A glutamate projected from a helix of adenylate kinase, its acidic side chain set among a valine, a methionine and a leucine. This patch and the loops beside it formed the target site for a nanobody. All structures and binding outcomes described here came from computational prediction, and none was measured.

Target: MRIVFFGSPGSGKGTQAAELAKAYSLIHVSTGEIFRAKVLDGTRIGKRIGDTIAAGSLVDDITTNYVLFKAIEGLNRFLVDGYPRNIAQARSFDVHLKNTRRELTCALFLDVPMEVAEERLMLRRSQRHDKVENYRRADDAPAVIHRRFDVYKRETEPLIQYYSDRIIRVDGTGSPAEVTHKIVKALQKWG

Starting nanobody: QVQLQESGGGLVQSGGSLRLSCAASRNILSFYSMGWYRQAPGNQRELVASIYGDGRTAYVDSVKGRFTISRDIAENTVYLQMNSLNPEDTAVYYCKGLLKERGRYIQYWGKGTQVTVSS

A model of the two together, with the target as the first chain:
């Protein structure tokens, strides 16, 4: 079982990804977690990632693909969270899987309307006071949230069509436990 | 078609209390969430508290323990009890309803009520 898990900002994807990986004995592969670990590991790649993030830049597709493909090397049971984020990454991922005689089982999409996700983000942001979350509280915080949704709609939302032959769409509204139940039910119907 | 009307704002001394009311023109159980937002001059509108259809509540950290959101289903009204007010709570308070209807989500806002906390 090889799953990519995506959804809008504030959809609760991270919480659900962790629960799902545990329930199905999948290696949970999160680009955000990989980048944090790489920054701290003292390698040249880790230093470049750290410098890029410190400069306020996004990690490029080549570096992102390299780090992800290394993390899934030899794995047949995984859930990828936070990748792909755009069509170019998705195509590179399909090529990589084919070249290593693997195939994506499905793409899981957590479907949450922007209005619900926006409210969740505002609440979550207020409840996280670590230094990283504080840097995200700049004076234009609502504008930052809207820009994140604009980027998501432009770059990531097209993945719904790209994966249309293997996509599982799940209603992500409701409590975390209700959403987990919907995901598990949808996966049972798939396979 | 939905109207939300706030009331209960005013001027209060630091340490004081106020209770805001939001009367809805339709059954408040049809909303996915109802809540209170506030906007101080020069700042962006921020979430204060929410109440969901199942009765769960959520608060931002700055008001937790001081503010309580509640509702009266029979009166179609949502309340915000504000205790231990300080001057930083001074803002226009808005009622918001996120209506869920046939799979669609629609935002409704009240006109706002002023809360002023004097030092």
């Amino acid at each position: 079982m090889r799953i990519v898990f995506f959804g809008s900002p504030g959809s609760g994807k991270g919480t659900q990804a962790a629960e799902l990986a545990k329930a199905y004995s999948l290696i949970h592969v999160s680009t955000g977690e990989i980048f944090r670990a790489k920054v701290l590991d003292g390698t040249r790649i880790g230093k470049r990632i750290g410098d890029t993030i410190a400069a306020g830049s996004l990690v490029d597709d080549i570096t992102t693909n390299y780090v992800l493909f290394k993390a899934i090397e030899g794995l047949n049971r995984f859930l990828v969270d936070g990748y792909p984020r755009n069509i170019a990454q998705a195509r590179s991922f399909d090529v990589h899987l084919k070249n290593t005689r693997r195939e994506l089982t499905c793409a899981l999409f957590l479907d949450v309307p922007m209005e619900v996700a926006e409210e969740r983000l505002m609440l979550r942001r207020s409840q996280r006071h670590d230094k990283v979350e504080n840097y995200r509280r700049a004076d234009d915080a609502p504008a930052v949230i809207h820009r994140r949704f604009d980027v998501y709609k432009r770059e990531t939302e097209p993945l719904i069509q790209y994966y249309s032959d293997r996509i599982i769409r799940v209603d992500g509204t409701g409590s975390p436990a209700e959403v987990t139940h919907k995901i598990v039910k949808a996966l049972q119907k798939w396979g | 078609q939905v109207q939300l009307q706030e009331s209960g704002g005013g001027l209060v001394q630091s340490g004081g209390s106020l209770r805001l009311s939001c009367a809805a023109s339709r059954n408040i159980l049809s909303f996915y969430s109802m809540g209170w937002y506030r906007q101080a001059p020069g700042n962006q509108r921020e979430l204060v508290a929410s109440i969901y259809g199942d009765g769960r509540t959520a608060y931002v950290d700055s008001v937790k323990g001081r503010f309580t959101i509640s509702r009266d289903i029979a009166e179609n009204t949502v309340y915000l009890q504000m205790n231990s007010l300080n001057p930083e709570d001074t803002a226009v308070y808005y009622c918001k309803g996120l209506l869920k209807e046939r799979g669609r989500y629609i935002q409704y806002w009240g006109k706002g009520t002023q809360v002023t906390v004097s030092s």

Residues were numbered sequentially along each chain, without an antibody numbering scheme. At the start, binder Ser33 hydrogen-bonded to that glutamate, target Glu119. Binder Tyr32 in CDR1 and Leu98, Tyr105 and Gln107 in CDR3 covered the area around target Glu115 and Val116, while binder Leu47, Ala58, Val60 and Asp61 followed the target from Met122 to Gln127. Each mutant was compared with the parent sequence, the best design up to that point.

## Position 32

Mutating binder tyrosine 32 to histidine was predicted to impair binding. The tyrosine had rested against target Val116 and Thr173, whereas the mutant could not be placed reliably. The smaller, more polar ring may have covered them less well.

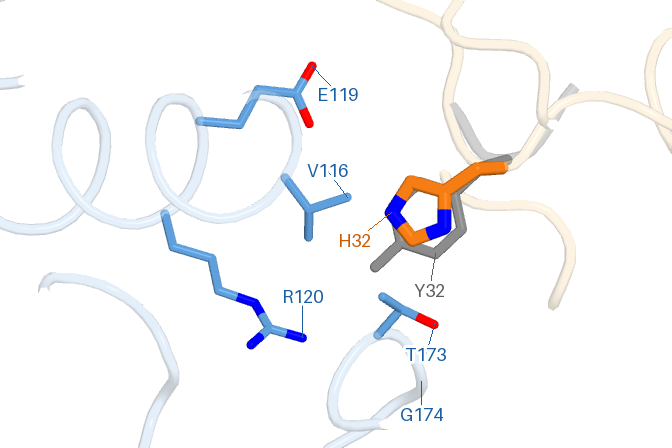
Binder tyrosine 32 (gray) to histidine (orange), with target residues including Val116 and Thr173 in blue. Each close-up shows one of several predicted models, with close polar atoms joined by dashes; only those that persist from model to model count as bonds in the text.

## Positions 59, 96 and 105

A mutant combining tyrosine 59 to threonine, lysine 96 to histidine and tyrosine 105 to glutamine ranked far worse. Binder Tyr105 had lain against target Pro113 and Val116, while Tyr59 only grazed target Leu123 and Gln127, and Lys96 target Glu119. No dependable pose emerged to show which loss mattered.

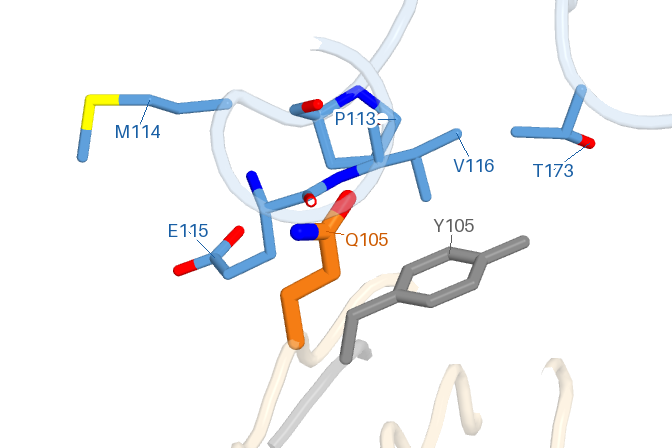
Tyrosine 105 to glutamine, overlaid on the parent's pose, near target Pro113 and Val116.

## Positions 33, 50 and 105

Serine 33 to leucine, serine 50 to threonine and tyrosine 105 to histidine together came out ahead in the prediction. Binder position 33 traded its hydrogen bond to target Glu119 for packing, while position 50, previously a marginal contact, both hydrogen-bonded to and packed against the glutamate. Threonine plausibly suited it by offering a hydroxyl for the carboxylate and a methyl for added surface.

Binder His105 kept target Pro113 but released Val116, as did binder Leu98. Binder Tyr37, Leu47 and Tyr52 gained contacts with target Met122, Glu119 and Gly174, respectively. No mutation could be credited alone, and all three entered the parent sequence.

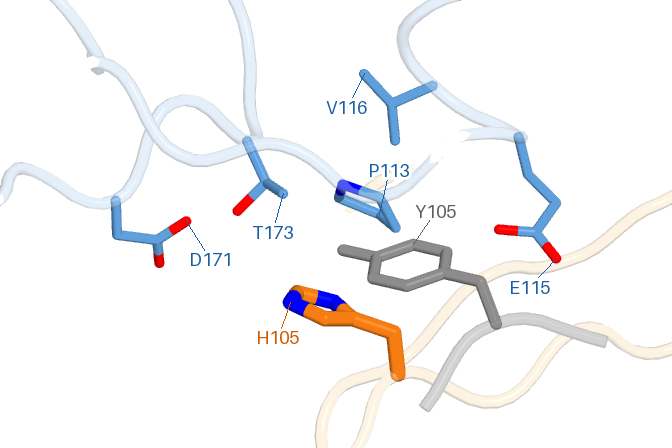
Tyrosine 105 to histidine, near target Pro113 and Val116.

## Positions 105, 106 and 107

Predicted binding was far weaker with histidine 105 to tyrosine, isoleucine 106 to valine and glutamine 107 to tyrosine. Binder His105 had touched target Pro113, and Gln107 target Glu115, while Ile106 had no consistent partner. The mutant's placement was uncertain, leaving the cause unresolved.

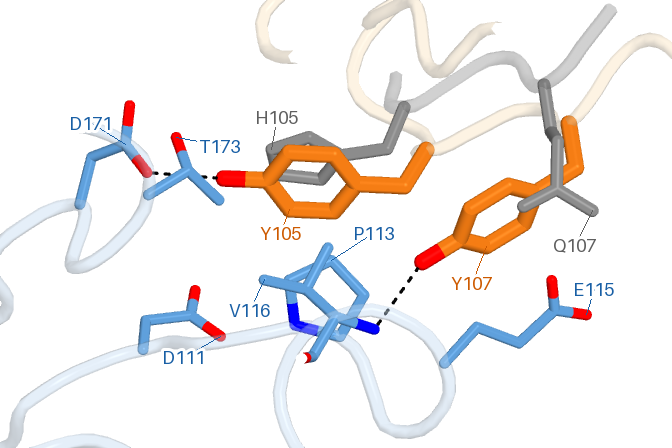
Histidine 105 and glutamine 107 each to tyrosine, near target Pro113 and Glu115.

## Positions 33, 54 and 59

Leucine 33 to phenylalanine, aspartate 54 to serine and tyrosine 59 to isoleucine were expected to hurt greatly. Binder Asp54 had hydrogen-bonded to target Ser175 despite lying against the like-charged Glu178, and binder Tyr59 had been peripheral. Disturbing that bond or crowding target Glu119 with a ring might have outweighed any relief of repulsion, but no reliable model showed this.

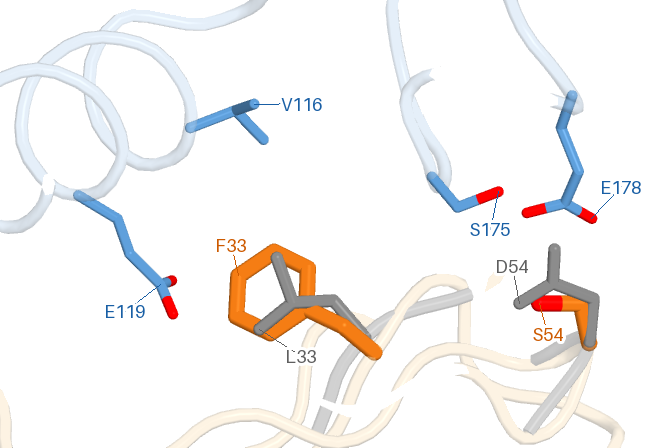
Aspartate 54 to serine and leucine 33 to phenylalanine, overlaid on the parent's pose, near target Glu119, Ser175 and Glu178.

## Positions 58, 105 and 107

With alanine 58 to glutamate, histidine 105 to tyrosine and glutamine 107 to threonine, the nanobody fell far behind in the prediction. Binder Tyr105 reached target Glu115 and Val116 as well as Pro113, but Thr107 scarcely met Glu115, and Glu58 put a charge against nonpolar target Leu123. Binder Tyr37, Thr50 and Tyr52 lost their packing with target Met122, Glu119 and Gly174. The wider contact at 105 apparently could not compensate.

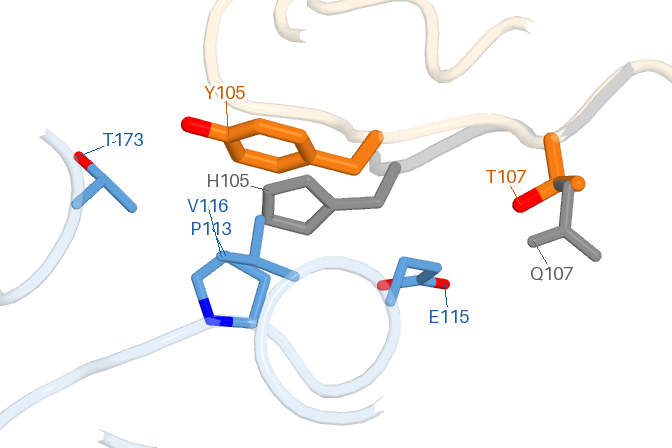
Histidine 105 to tyrosine and glutamine 107 to threonine, with the parent overlaid on the mutant's pose, near target Pro113 and Glu115.

## Positions 32, 59 and 98

Tyrosine 32 to arginine, tyrosine 59 to asparagine and leucine 98 to lysine ranked much worse, with no trustworthy pose. Binder Tyr32 had covered target Val116 and Thr173, and Leu98 had leaned on target Glu115. Positive charges may have been poor substitutes for this packing, even beside an acidic residue.

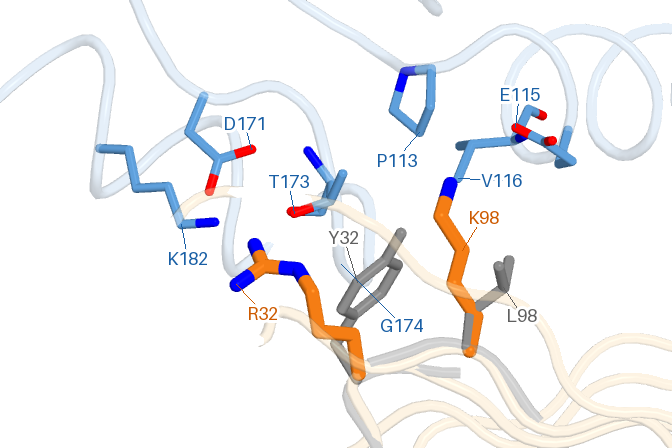
Tyrosine 32 to arginine and leucine 98 to lysine, overlaid on the parent's pose, near target Glu115, Val116 and Thr173.

## Position 50

Threonine 50 to arginine was predicted to impair binding severely. The threonine had fitted against target Glu119 and hydrogen-bonded to it. Although arginine can pair with glutamate, the mutant found no convincing orientation, suggesting too little room for so long a side chain.

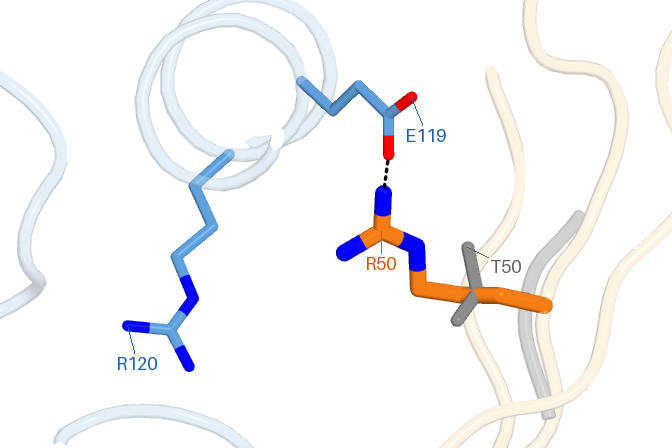
Threonine 50 to arginine, near target Glu119 and Arg120.

## Positions 33, 52 and 58

Leucine 33 to tyrosine, tyrosine 52 to phenylalanine and alanine 58 to isoleucine made predicted binding much weaker. These binder positions had contacted, in turn, target Glu119, the Gly174 and Ser175 loop, and Leu123. Added bulk at 33 or 58 and the missing hydroxyl at 52 were all possible causes, which the uncertain model could not separate.

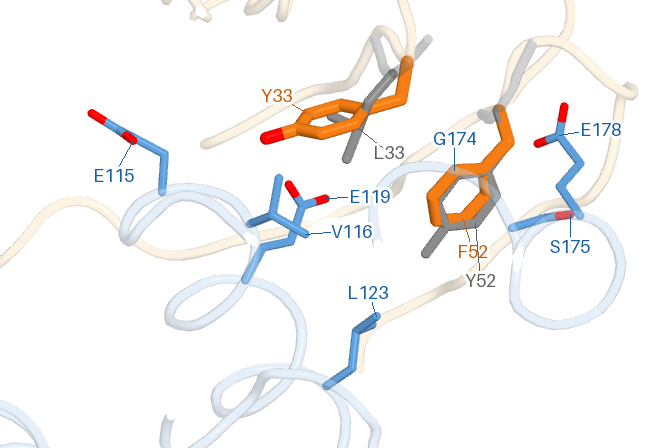
Tyrosine 52 to phenylalanine and leucine 33 to tyrosine, overlaid on the parent's pose, near target Glu119, Gly174 and Ser175.

## Positions 32, 58 and 59

The mutant carrying tyrosine 32 to phenylalanine, alanine 58 to glycine and tyrosine 59 to leucine came out far behind in the prediction. It lacked a hydroxyl on the ring beside target Thr173 and the methyl that had met target Leu123. Either loss might have mattered, but its own contacts could not be established.

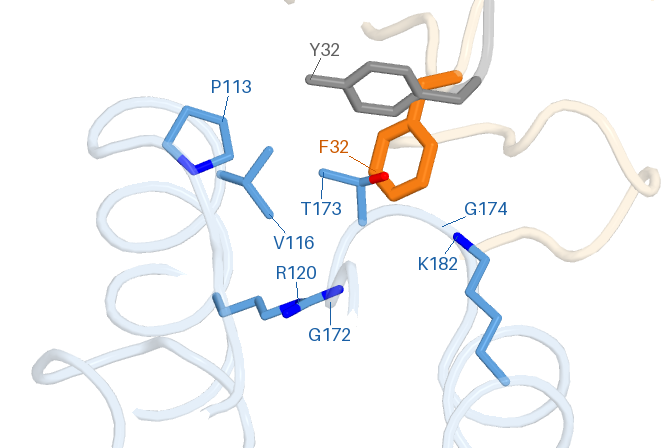
Tyrosine 32 to phenylalanine, overlaid on the parent's pose, near target Val116 and Thr173.

## Position 32 again

Tyrosine 32 to asparagine ranked worse. The asparagine hydrogen-bonded to target Asp171 and Thr173 in place of the ring's packing on Val116 and Thr173. Elsewhere, binder Tyr37 and Leu98 gained contacts with target Glu119 and Thr173, and Asp54 a backbone hydrogen bond with target Glu178. However, binder Leu33 left Glu119, and Tyr37 and Leu47 left target Met122. The new hydrogen bonds seemed worth less than the packing surrendered.

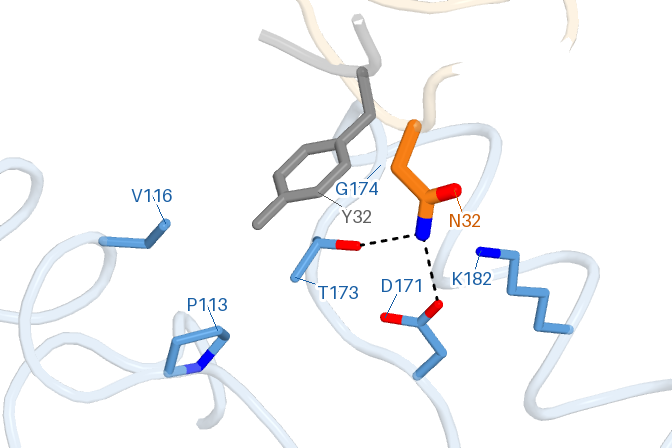
Tyrosine 32 to asparagine, near target Val116, Asp171 and Thr173.

## Position 33

Leucine 33 to lysine was expected to hurt badly. The leucine had lain against target Glu119, and the lysine mutant gave no well-defined complex. Confining a charged group there may have cost more than attraction to the glutamate could repay.

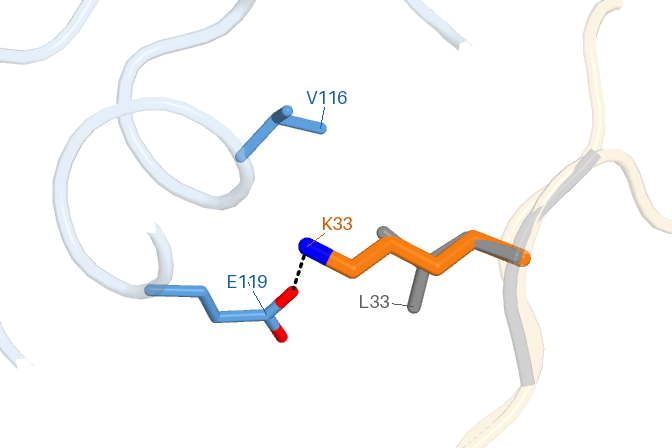
Leucine 33 to lysine, near target Val116 and Glu119.

## Positions 52, 59 and 107

Far weaker predicted binding followed tyrosine 52 to asparagine, tyrosine 59 to leucine and glutamine 107 to asparagine. The mutations removed the ring lying on target Gly174 and Ser175 and shortened the side chain reaching target Glu115. Lost coverage was a plausible cause, though the new arrangement remained undetermined.

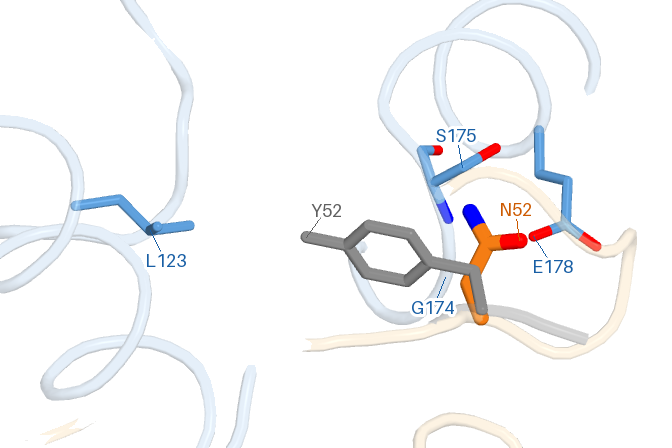
Tyrosine 52 to asparagine, overlaid on the parent's pose, near target Gly174 and Ser175.

## Positions 50, 56 and 105

Together, threonine 50 to asparagine, arginine 56 to phenylalanine and histidine 105 to tyrosine ranked far worse. Separate contacts were altered at once: binder Thr50 with target Glu119, Arg56 with target Ser175 and Ala177, and His105 with target Pro113. Without a credible pose, none could be singled out.

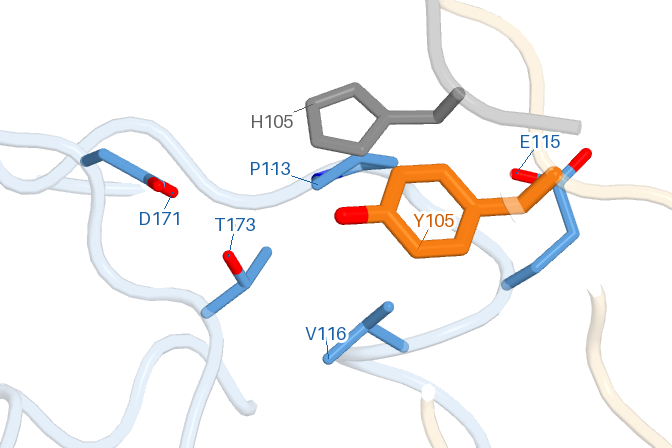
Histidine 105 to tyrosine, near target Pro113 and Val116.

## Position 50 again

Threonine 50 to proline came out far behind in the prediction. Proline, which cannot donate a hydrogen bond, only brushed target Glu119, and binder Tyr37 lost target Met122. This pointed to the value of the threonine's hydroxyl, although proline might also have strained the backbone.

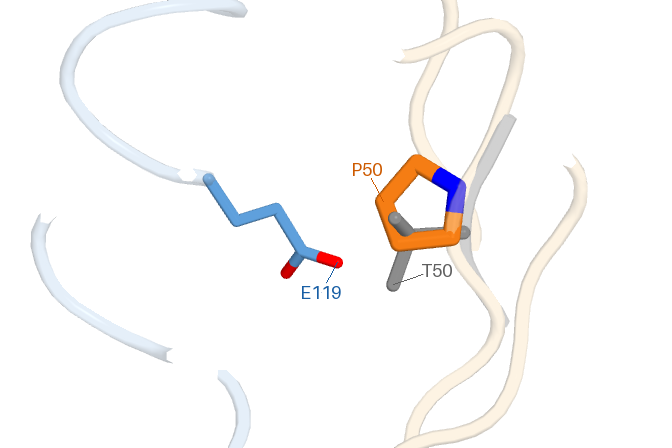
Threonine 50 to proline, near target Glu119.

## Position 52

Tyrosine 52 to tryptophan was predicted to impair binding greatly. The larger ring kept target Gly174 and Ser175, added Pro176 and hydrogen-bonded to the Gly174 backbone. Farther away, binder Tyr37 lost target Met122, and binder Asp61 lost a hydrogen bond to the backbone of target Arg128. Accommodating the indole may have shifted the rest of the nanobody.

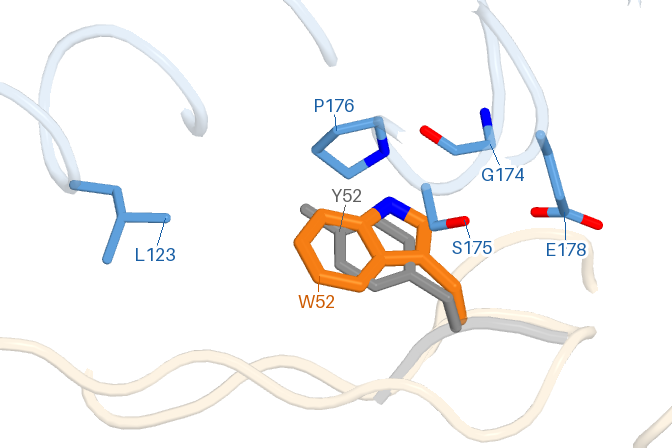
Tyrosine 52 to tryptophan, near target Gly174, Ser175 and Pro176.

## Position 98

Leucine 98 to methionine was predicted to improve binding. The leucine had packed against target Glu115 alone, whereas methionine also reached Val116. Its unbranched, flexible side chain probably extended to the valine without displacing other contacts. The mutation was carried forward.

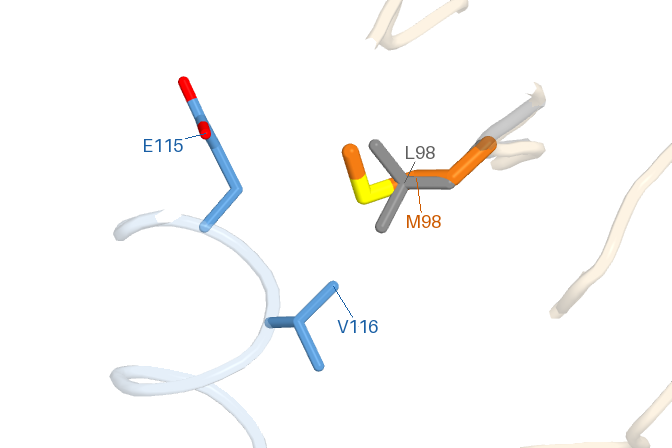
Leucine 98 to methionine, near target Glu115 and Val116.

## What the target favored

The best design carried serine 33 to leucine, serine 50 to threonine, leucine 98 to methionine and tyrosine 105 to histidine. It ranked far better than the start, and its interface was predicted with moderate confidence.

Final nanobody: QVQLQESGGGLVQSGGSLRLSCAASRNILSFYLMGWYRQAPGNQRELVATIYGDGRTAYVDSVKGRFTISRDIAENTVYLQMNSLNPEDTAVYYCKGMLKERGRHIQYWGKGTQVTVSS

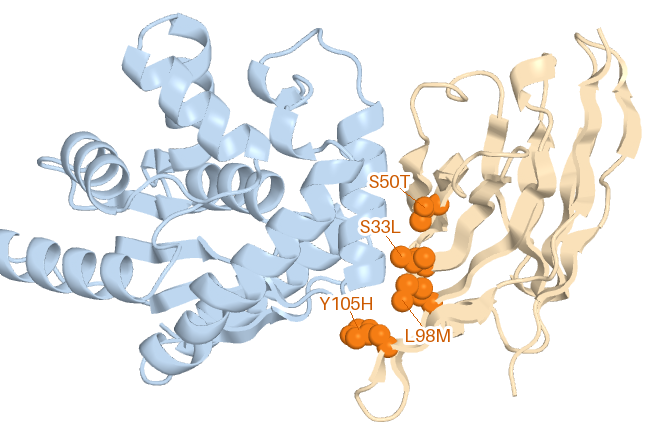
The final complex, with the target pale blue, the binder pale orange and side chains differing from the start as orange spheres.

The predictions favored surrounding target Glu119 with both polar and nonpolar partners: hydrogen bonds from binder Thr50 and Tyr37, a salt bridge from Lys96 and packing from Leu47. Around target Pro113, Glu115 and Val116, they favored a tyrosine at binder position 32 and a flexible nonpolar chain at 98, supported by His105 and Gln107. Binder Tyr52, Asp54 and Arg56 held the target from Gly174 to Glu178, while Tyr37, Leu47 and the small Ala58 covered target Met122 and Leu123, and Val60 and Asp61 met the target stretch from Ser126 to Arg128.

The predictions disfavored long cationic side chains at binder positions 33 and 50, proline at 50, smaller polar residues at 32 and tryptophan at 52. Position 59 never changed alone, so its role stayed open. Mutants that gained local contacts while losing packing on target Met122 all ranked worse, which argued for judging each new contact by what it cost elsewhere in the interface.